Designing a minibinder against a Bacteroidales polyketide cyclase family protein

A phenylalanine on one of the target's strands is the only aromatic residue in this binding site. It sits among aliphatic side chains, near a helical stretch rich in methionine and lysine. The target is a Bacteroidales protein annotated as polyketide cyclase / dehydrase and lipid transport, possibly one domain of it, and the binder is a helical miniprotein of 94 residues.

Target sequence: MTAHYTSKHGQVAKRPEELYMAFTDLRNFARMVPAGKVQAEIQADFDNLTAVVQGFRIGVRVDERQPYRLIRLGSSESPVEFVGVLHFEPSPIPGRTDFWIDLDANLNFMMKTMLGNKVQEAIDKMVDGLVDASEGRMPNVPEEFRK

Starting binder: DDDDLFTEKDILRFLERFYRAFERNGDKMSKDDFRAFLFLLVLMLAITGDEELLDEFKDVLDEVGGDPSAEEFKKVIEKLMKILEEREKEEEQQ

This is the structural model for those sequences.
């Protein structure tokens, strides 16, 4: 992979086992998308998610599960190959999860130039959104991601 | 609580950066590189949530065949930047 990103860490208001169980079923990803922010058709099952965005197809598959510790997601269908890792570690704050995302993608120099810091910002905002949802600040997210 | 991840101004800036890099190195881009670029652009636009903008971009993208030349692709980028520049002017007048 030619591009590597690590998100900020978020102290999510759920225990690692609870948060992991919410993410291990890929059907729950479709319900994390904020209304009006992503225009996509999404189909998912426990192990797979397919999204269609204006005729472009993105497929994601779970490649590895380490219960209550991490989930590795690989691209199964994508013009750009990627691997994402969701981390679930005990937080220094009792009852919370230290959560972060690693992302690796095959981006050439021109695509990196186009994106600049926006991929980093995106994964950081995903973490912040999850923390906000776990604290009850985002009412449109699934119950699994709220306190 | 969510700030816009990709604004129209962000997308315009990135198209301008890519256009300049493309002028210097465009002959070296493969067709797969063009497809990957278009995919990422559409994804960024979908994240904005502005369906009207995405449709305008799609109209430009549909004018290009499945195997554009480097010159055809450059013109596509120029048209997309023009769309964003025109939308920026309209916002400034409101």
């Amino acid at each position: 992979m030619t591009a590597h990103y690590t998100s900020k860490h978020g102290q999510v208001a759920k225990r690692p086992e609870e948060l992991y169980m919410a993410f291990t079923d890929l059907r729950n990803f479709a319900r994390m998308v904020p209304a009006g922010k992503v225009q996509a058709e999404i189909q998912a099952d426990f192990d797979n998610l397919t999204a269609v965005v204006q005729g472009f197809r993105i497929g994601v598959r779970v490649d590895e599960r380490q219960p209550y510790r991490l989930i590795r997601l690989g691209s199964s269908e994508s013009p750009v190959e990627f691997v994402g890792v969701l981390h679930f570690e005990p937080s220094p704050i009792p009852g919370r999860t230290d959560f972060w995302i690693d992302l690796d993608a095959n981006l050439n120099f021109m695509m990196k130039t186009m994106l600049g810091n926006k991929v980093q910002e995106a994964i950081d905002k995903m973490v912040d959104g999850l923390v906000d949802a776990s604290e009850g600040r985002m009412p449109n997210v699934p119950e699994e991601f709220r306190k | 609580d969510d700030d816009d991840l990709f604004t129209e101004k962000d997308i315009l800036r990135f198209l301008e950066r890519f256009y300049r890099a493309f002028e210097r190195n465009g002959d070296k881009m493969s067709k797969d590189d063009f497809r990957a670029f278009l995919f990422l652009l559409v994804l960024m636009l979908a994240i904005t949530g502005d369906e009207e903008l995405l449709d305008e971009f799609k109209d430009v993208l549909d004018e290009v065949g499945g195997d554009p030349s480097a010159e055809e692709f450059k013109k596509v980028i120029e048209k997309l930047m023009k769309i964003l520049e025109e939308r920026e002017k309209e916002e400034e007048q409101q």

All structures and binding changes here are computed, not measured, and come from a model's assessment of each predicted interface. Every variant is made from, and compared with, the best design so far, the baseline.

At the start, the binder's helix 2 lies against the target's V53, Q54, that phenylalanine, F56, and its neighbours I58, P79 and V80, and also reaches M111 and M114. The binder's N-terminal loop and helix 1 follow the target's helical stretch from M110 to K125.

The first variant, L38Y in helix 2, leaves predicted binding unchanged. Leucine and tyrosine both rest on the target's F56, so the aromatic ring and hydroxyl find no new partner. The baseline keeps leucine.

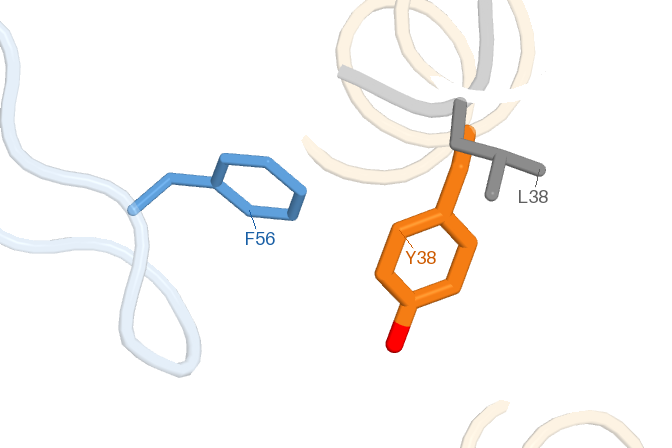
L38Y beside the target's F56, with the old side chain gray, the new one orange and target residues blue. The close-ups each come from a single predicted structure, whose polar contacts are dashed; the text follows the consensus of the predictions, so the two can differ.

D10S, in helix 1, ranks about the same as the baseline and is not kept. The aspartate lies against the target's K118 and forms a salt bridge with it, whereas serine makes no lasting contact and the pose shifts. The ion pair appears dispensable, perhaps because water competes well for both charges.

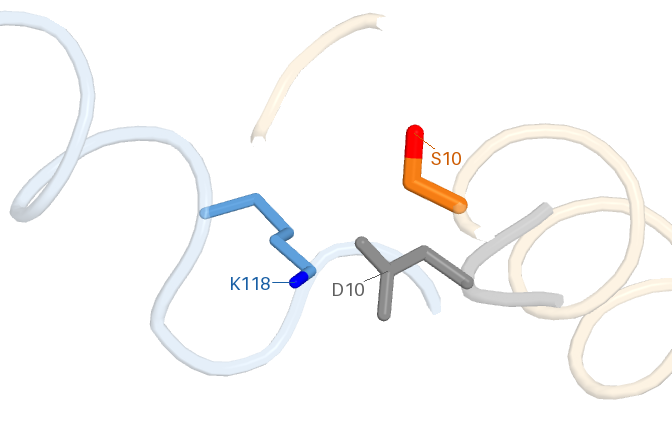
D10S with the target's K118.

F39R, in helix 2, gives a predicted loss. The phenylalanine nestles among the target's F56, I58, P79 and V80, and with arginine the model cannot place the binder reliably. There are no new contacts to interpret, but a charge would be a poor match for such nonpolar surroundings.

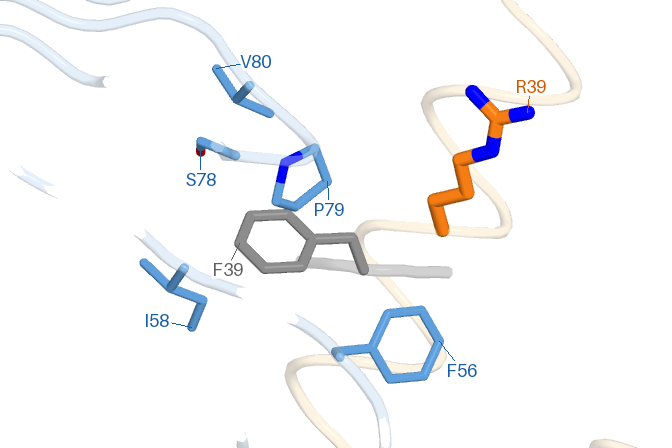
F39R with the target's F56, I58, S78, P79 and V80.

With L54F in helix 3 and E86K in helix 4 together, predicted binding is improved. The binder's L54 leans on the target's Q54, while the new ring only grazes the target's Q39 and Q54. Position 86 has no persistent target contact with either side chain. Elsewhere, the binder's L5 picks up the target's M126, and its D33 picks up M110. A small resettling of the interface may be responsible, but neither replacement can be credited alone. Both enter the baseline.

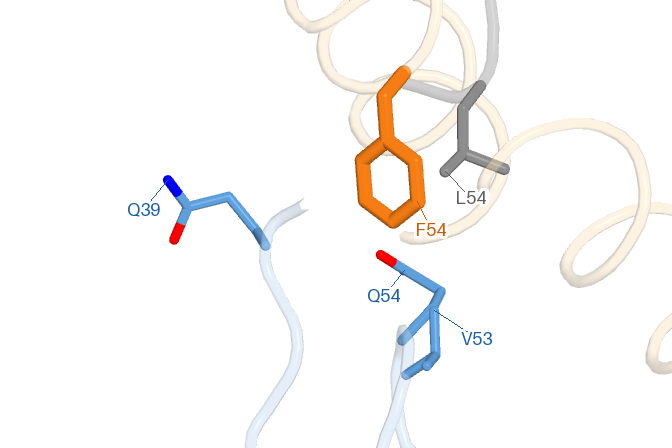
L54F with the target's Q39, V53 and Q54.

Combining A21F in helix 1 with D33N in helix 2 is expected to hurt. Alanine 21 touches the target's M110, and phenylalanine extends this to M114. Asparagine 33 keeps the aspartate's hydrogen bond to the target's N108 but gives up its contact with M110. The ring may crowd the methionines, although this variant cannot separate the two effects. The pair is dropped.

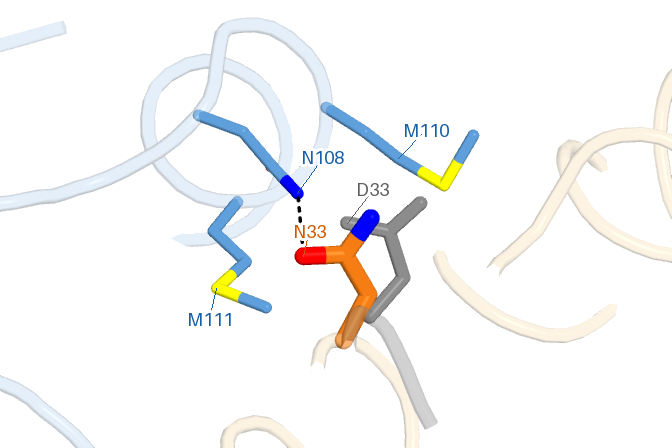
D33N with the target's N108, M110 and M111.

G49W, in the loop before helix 3, brings a predicted gain. Glycine scarcely reaches the target's K37 and V38, whereas tryptophan spreads over V33, P34, K37 and V38. The binder's D55 also gains a hydrogen bond to the target's Q39. A broad indole suits valine, proline and the aliphatic stem of lysine, and probably helps by covering a loop surface that was largely unused. W49 joins the baseline.

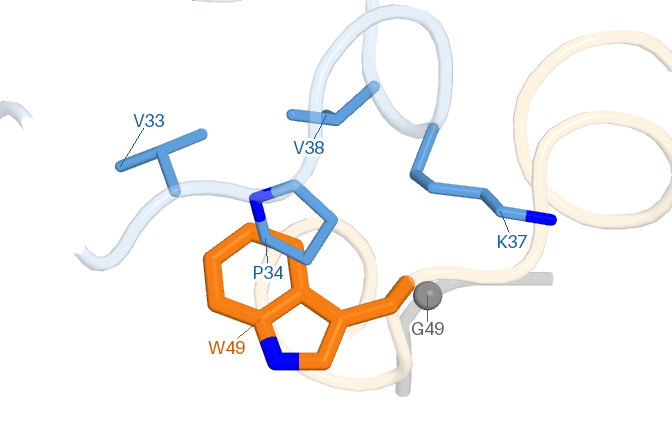
G49W with the target's V33, P34, K37 and V38.

F18G, in helix 1, is superior by the score. In this baseline the phenylalanine presses on the target's M114, which glycine hardly touches. The binder's A21 gains contact with the target's M110, and its K58 loses contact with Q54. Removing bulk might let helix 1 settle more comfortably, but the contacts do not really explain the result, and glycine usually destabilizes a helix. G18 is carried forward.

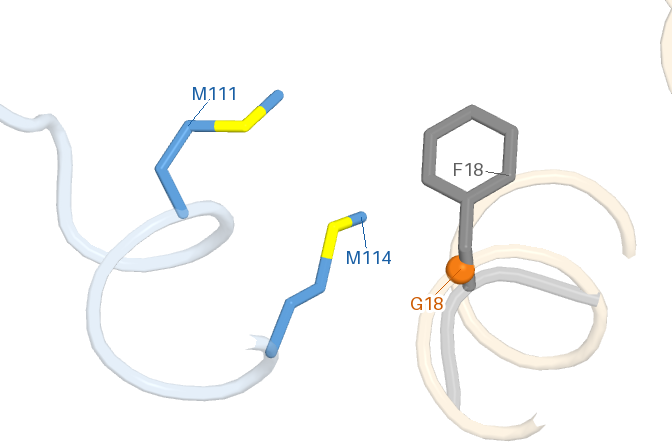
F18G with the target's M111 and M114.

L40A, in helix 2, produces a large predicted loss. Leucine packs against the target's M111, and alanine is almost out of range. The binder's K58 returns to the target's Q54, evidently without compensating. The likely cost is a gap beside the methionine, where a larger hydrophobic side chain is needed. Leucine stays.

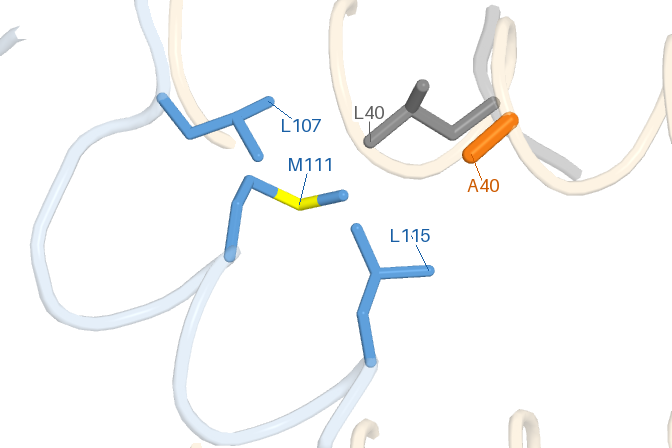
L40A with the target's L107, M111 and L115.

For E51K, in helix 3, predicted binding is essentially unchanged. Glutamate lies along the target's K37, while lysine only brushes G36, K37 and Q39, and the binder's K58 again meets the target's Q54. Since the charge can be reversed, attraction to K37 probably contributes little. The baseline retains glutamate.

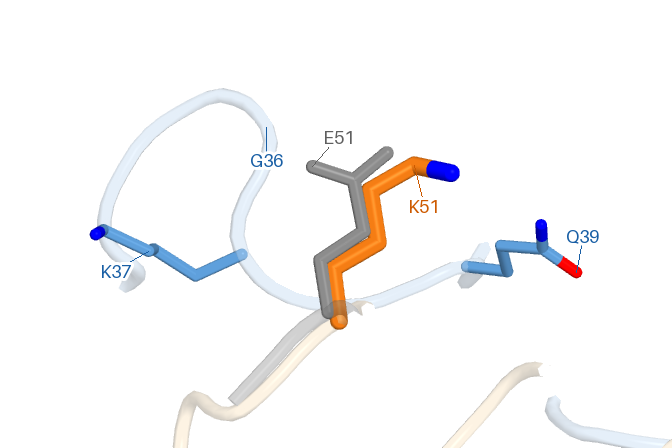
E51K with the target's G36, K37 and Q39.

A36L and L38R, both in helix 2, together rank worse. Alanine 36 is just within reach of the target's V80, whereas leucine packs on M111. Arginine 38 keeps the contact that leucine makes with the target's F56. Crowding at 36 or a charge near the hydrophobic patch could be responsible, and the contacts cannot tell us which. Neither is adopted.

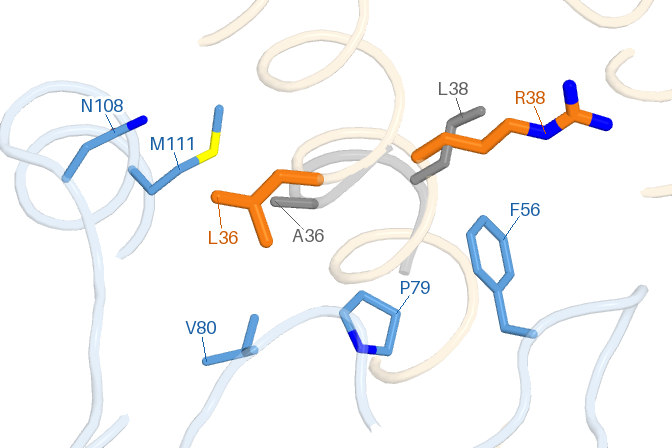
A36L and L38R with the target's F56, P79, V80, N108 and M111.

F39M sharply reduces predicted binding. Of the phenylalanine's partners on the target, methionine retains only P79. The binder's R35 and L38 also leave the target's F56, and its F37 leaves M111. New contacts from the binder's A36 to M111 and from its F54 to the target's Q54 do not make up for this. Hydrophobicity alone seems insufficient, and the rigid ring may seat this whole part of helix 2. F39 remains.

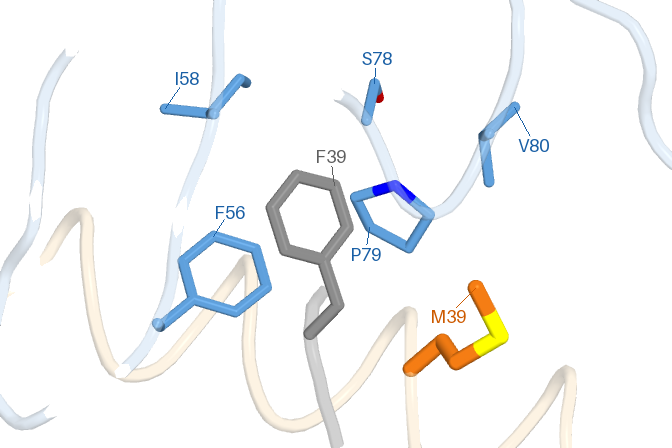
F39M with the target's F56, I58, S78, P79 and V80.

The helix 2 pair R35Y and V42S is far inferior by the score. Arginine 35 lies on the target's F56, and tyrosine adds P79. Serine 42 keeps the valine's contacts with the target's Q54 and F56 but loses V53. The binder's F54 also moves from the target's V53 to Q54, and its D62 loses a hydrogen bond to that glutamine. A small polar residue plausibly covers this strand less well than valine, though both replacements may contribute. The baseline stands.

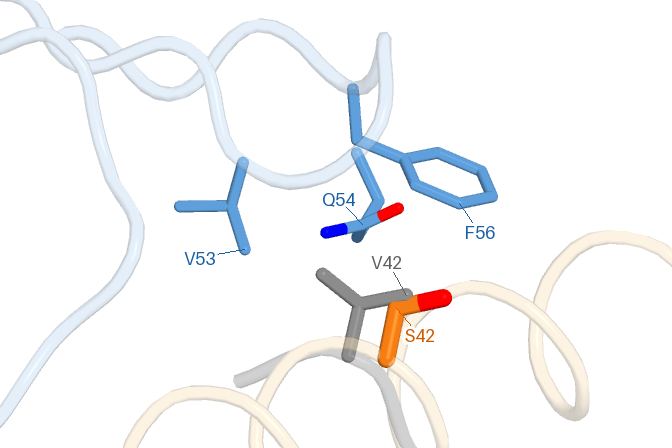
V42S with the target's V53, Q54 and F56.

R35Y alone also gives a predicted loss, though a smaller one. Tyrosine again touches the target's F56 and P79, where arginine touches only F56, so wider contact is no guarantee of a better fit. Arginine's flexibility or charge may suit this spot, and it is retained. The comparison suggests that V42S adds its own penalty in the preceding pair.

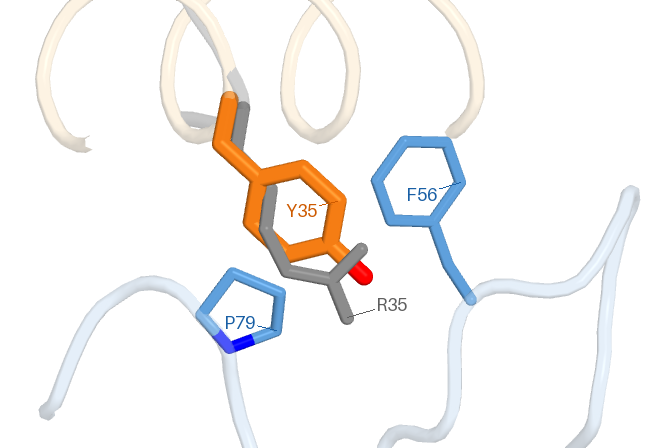
R35Y with the target's F56 and P79.

D33N by itself has no appreciable effect on predicted binding and is not taken up. Both side chains hydrogen bond to the target's N108, so the charge appears unnecessary. This points toward A21F as the source of the earlier paired loss, with the caveat that the baseline has since changed.

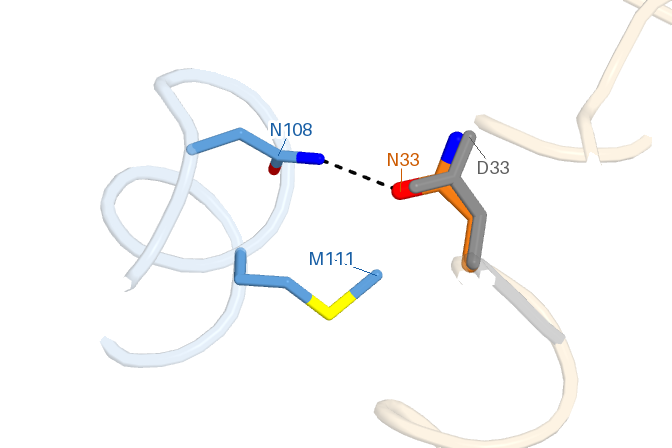
D33N with the target's N108 and M111.

F39L ranks far worse. Where phenylalanine engages the target's F56, I58, P79 and V80, leucine leaves the model without a dependable arrangement of the complex. As with methionine, a smaller aliphatic side chain apparently cannot stand in for the flat ring, and the baseline is kept.

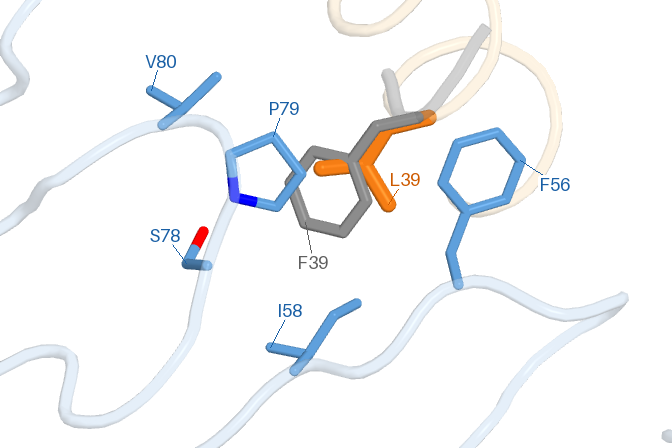
F39L with the target's F56, I58, S78, P79 and V80.

F39R, now on the current baseline, gives a large predicted loss. This time there is a pose to inspect, and arginine holds only P79 of the target's hydrophobic cluster. The binder's R35 and L38 come off F56, and its A21 comes off M110. In exchange, its L5 makes a backbone hydrogen bond to the target's K118, R17 bonds to the backbone of L115, and L40 reaches V80. The binder seems to slip without its aromatic anchor, so F39 stays.

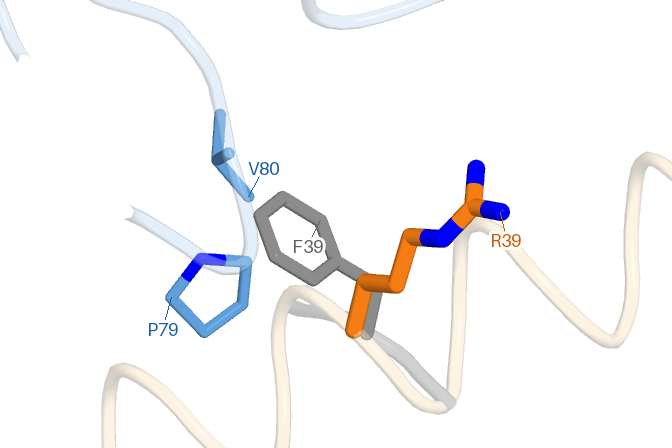
F39R with the target's P79 and V80, the old binder superimposed on the new pose.

E51F is expected to hurt considerably and is set aside. Glutamate contacts the target's K37, and phenylalanine contacts both K37 and V38, which does not explain the loss. Given that lysine is tolerated, this position may prefer a flexible polar side chain. A ring could interfere with the binder's W49, which uses the same target residues.

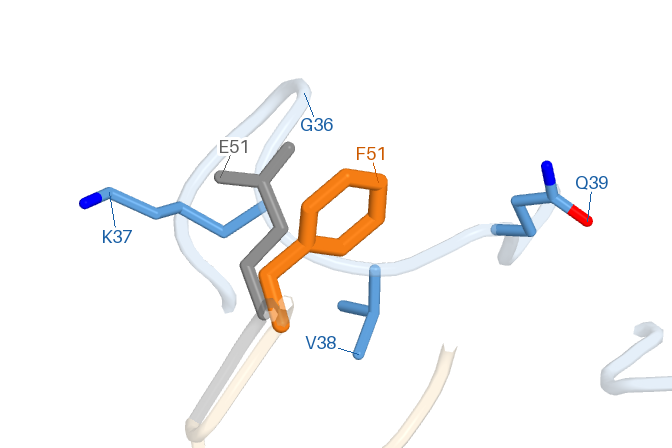
E51F with the target's G36, K37, V38 and Q39.

The best design carries F18G, G49W, L54F and E86K. It ranks far better than the start, and its interface is predicted with confidence.

Final binder: DDDDLFTEKDILRFLERGYRAFERNGDKMSKDDFRAFLFLLVLMLAITWDEELFDEFKDVLDEVGGDPSAEEFKKVIEKLMKILEKREKEEEQQ

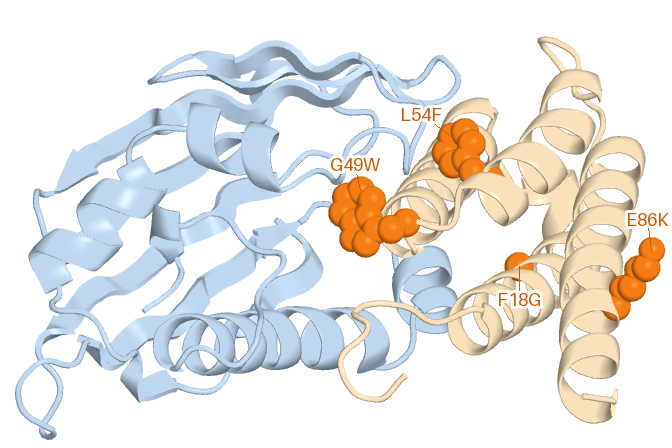
The final complex, with the target pale blue, the binder pale orange and the side chains that differ from the start as orange spheres.

The predictions favor a binder anchored by helix 2, with phenylalanine at 39 against the target's F56, I58, P79 and V80, leucine at 40 against M111, and probably a hydrophobic residue such as valine at 42 against V53. They also favor tryptophan at binder position 49 over the target loop from V33 to V38, arginine over tyrosine at 35, and little bulk at 18 and perhaps 21, facing the target's methionines. F54 and K86 are supported only as a pair.

Charge at binder positions 10, 33 and 51 appears to matter little, and 38 accepts leucine or tyrosine. The predictions argue against arginine, methionine or leucine at 39, trimming 40 to alanine, phenylalanine at 51, and combining leucine at 36 with arginine at 38. Added bulk is favored over the open target loop, but it is no general route to stronger predicted binding.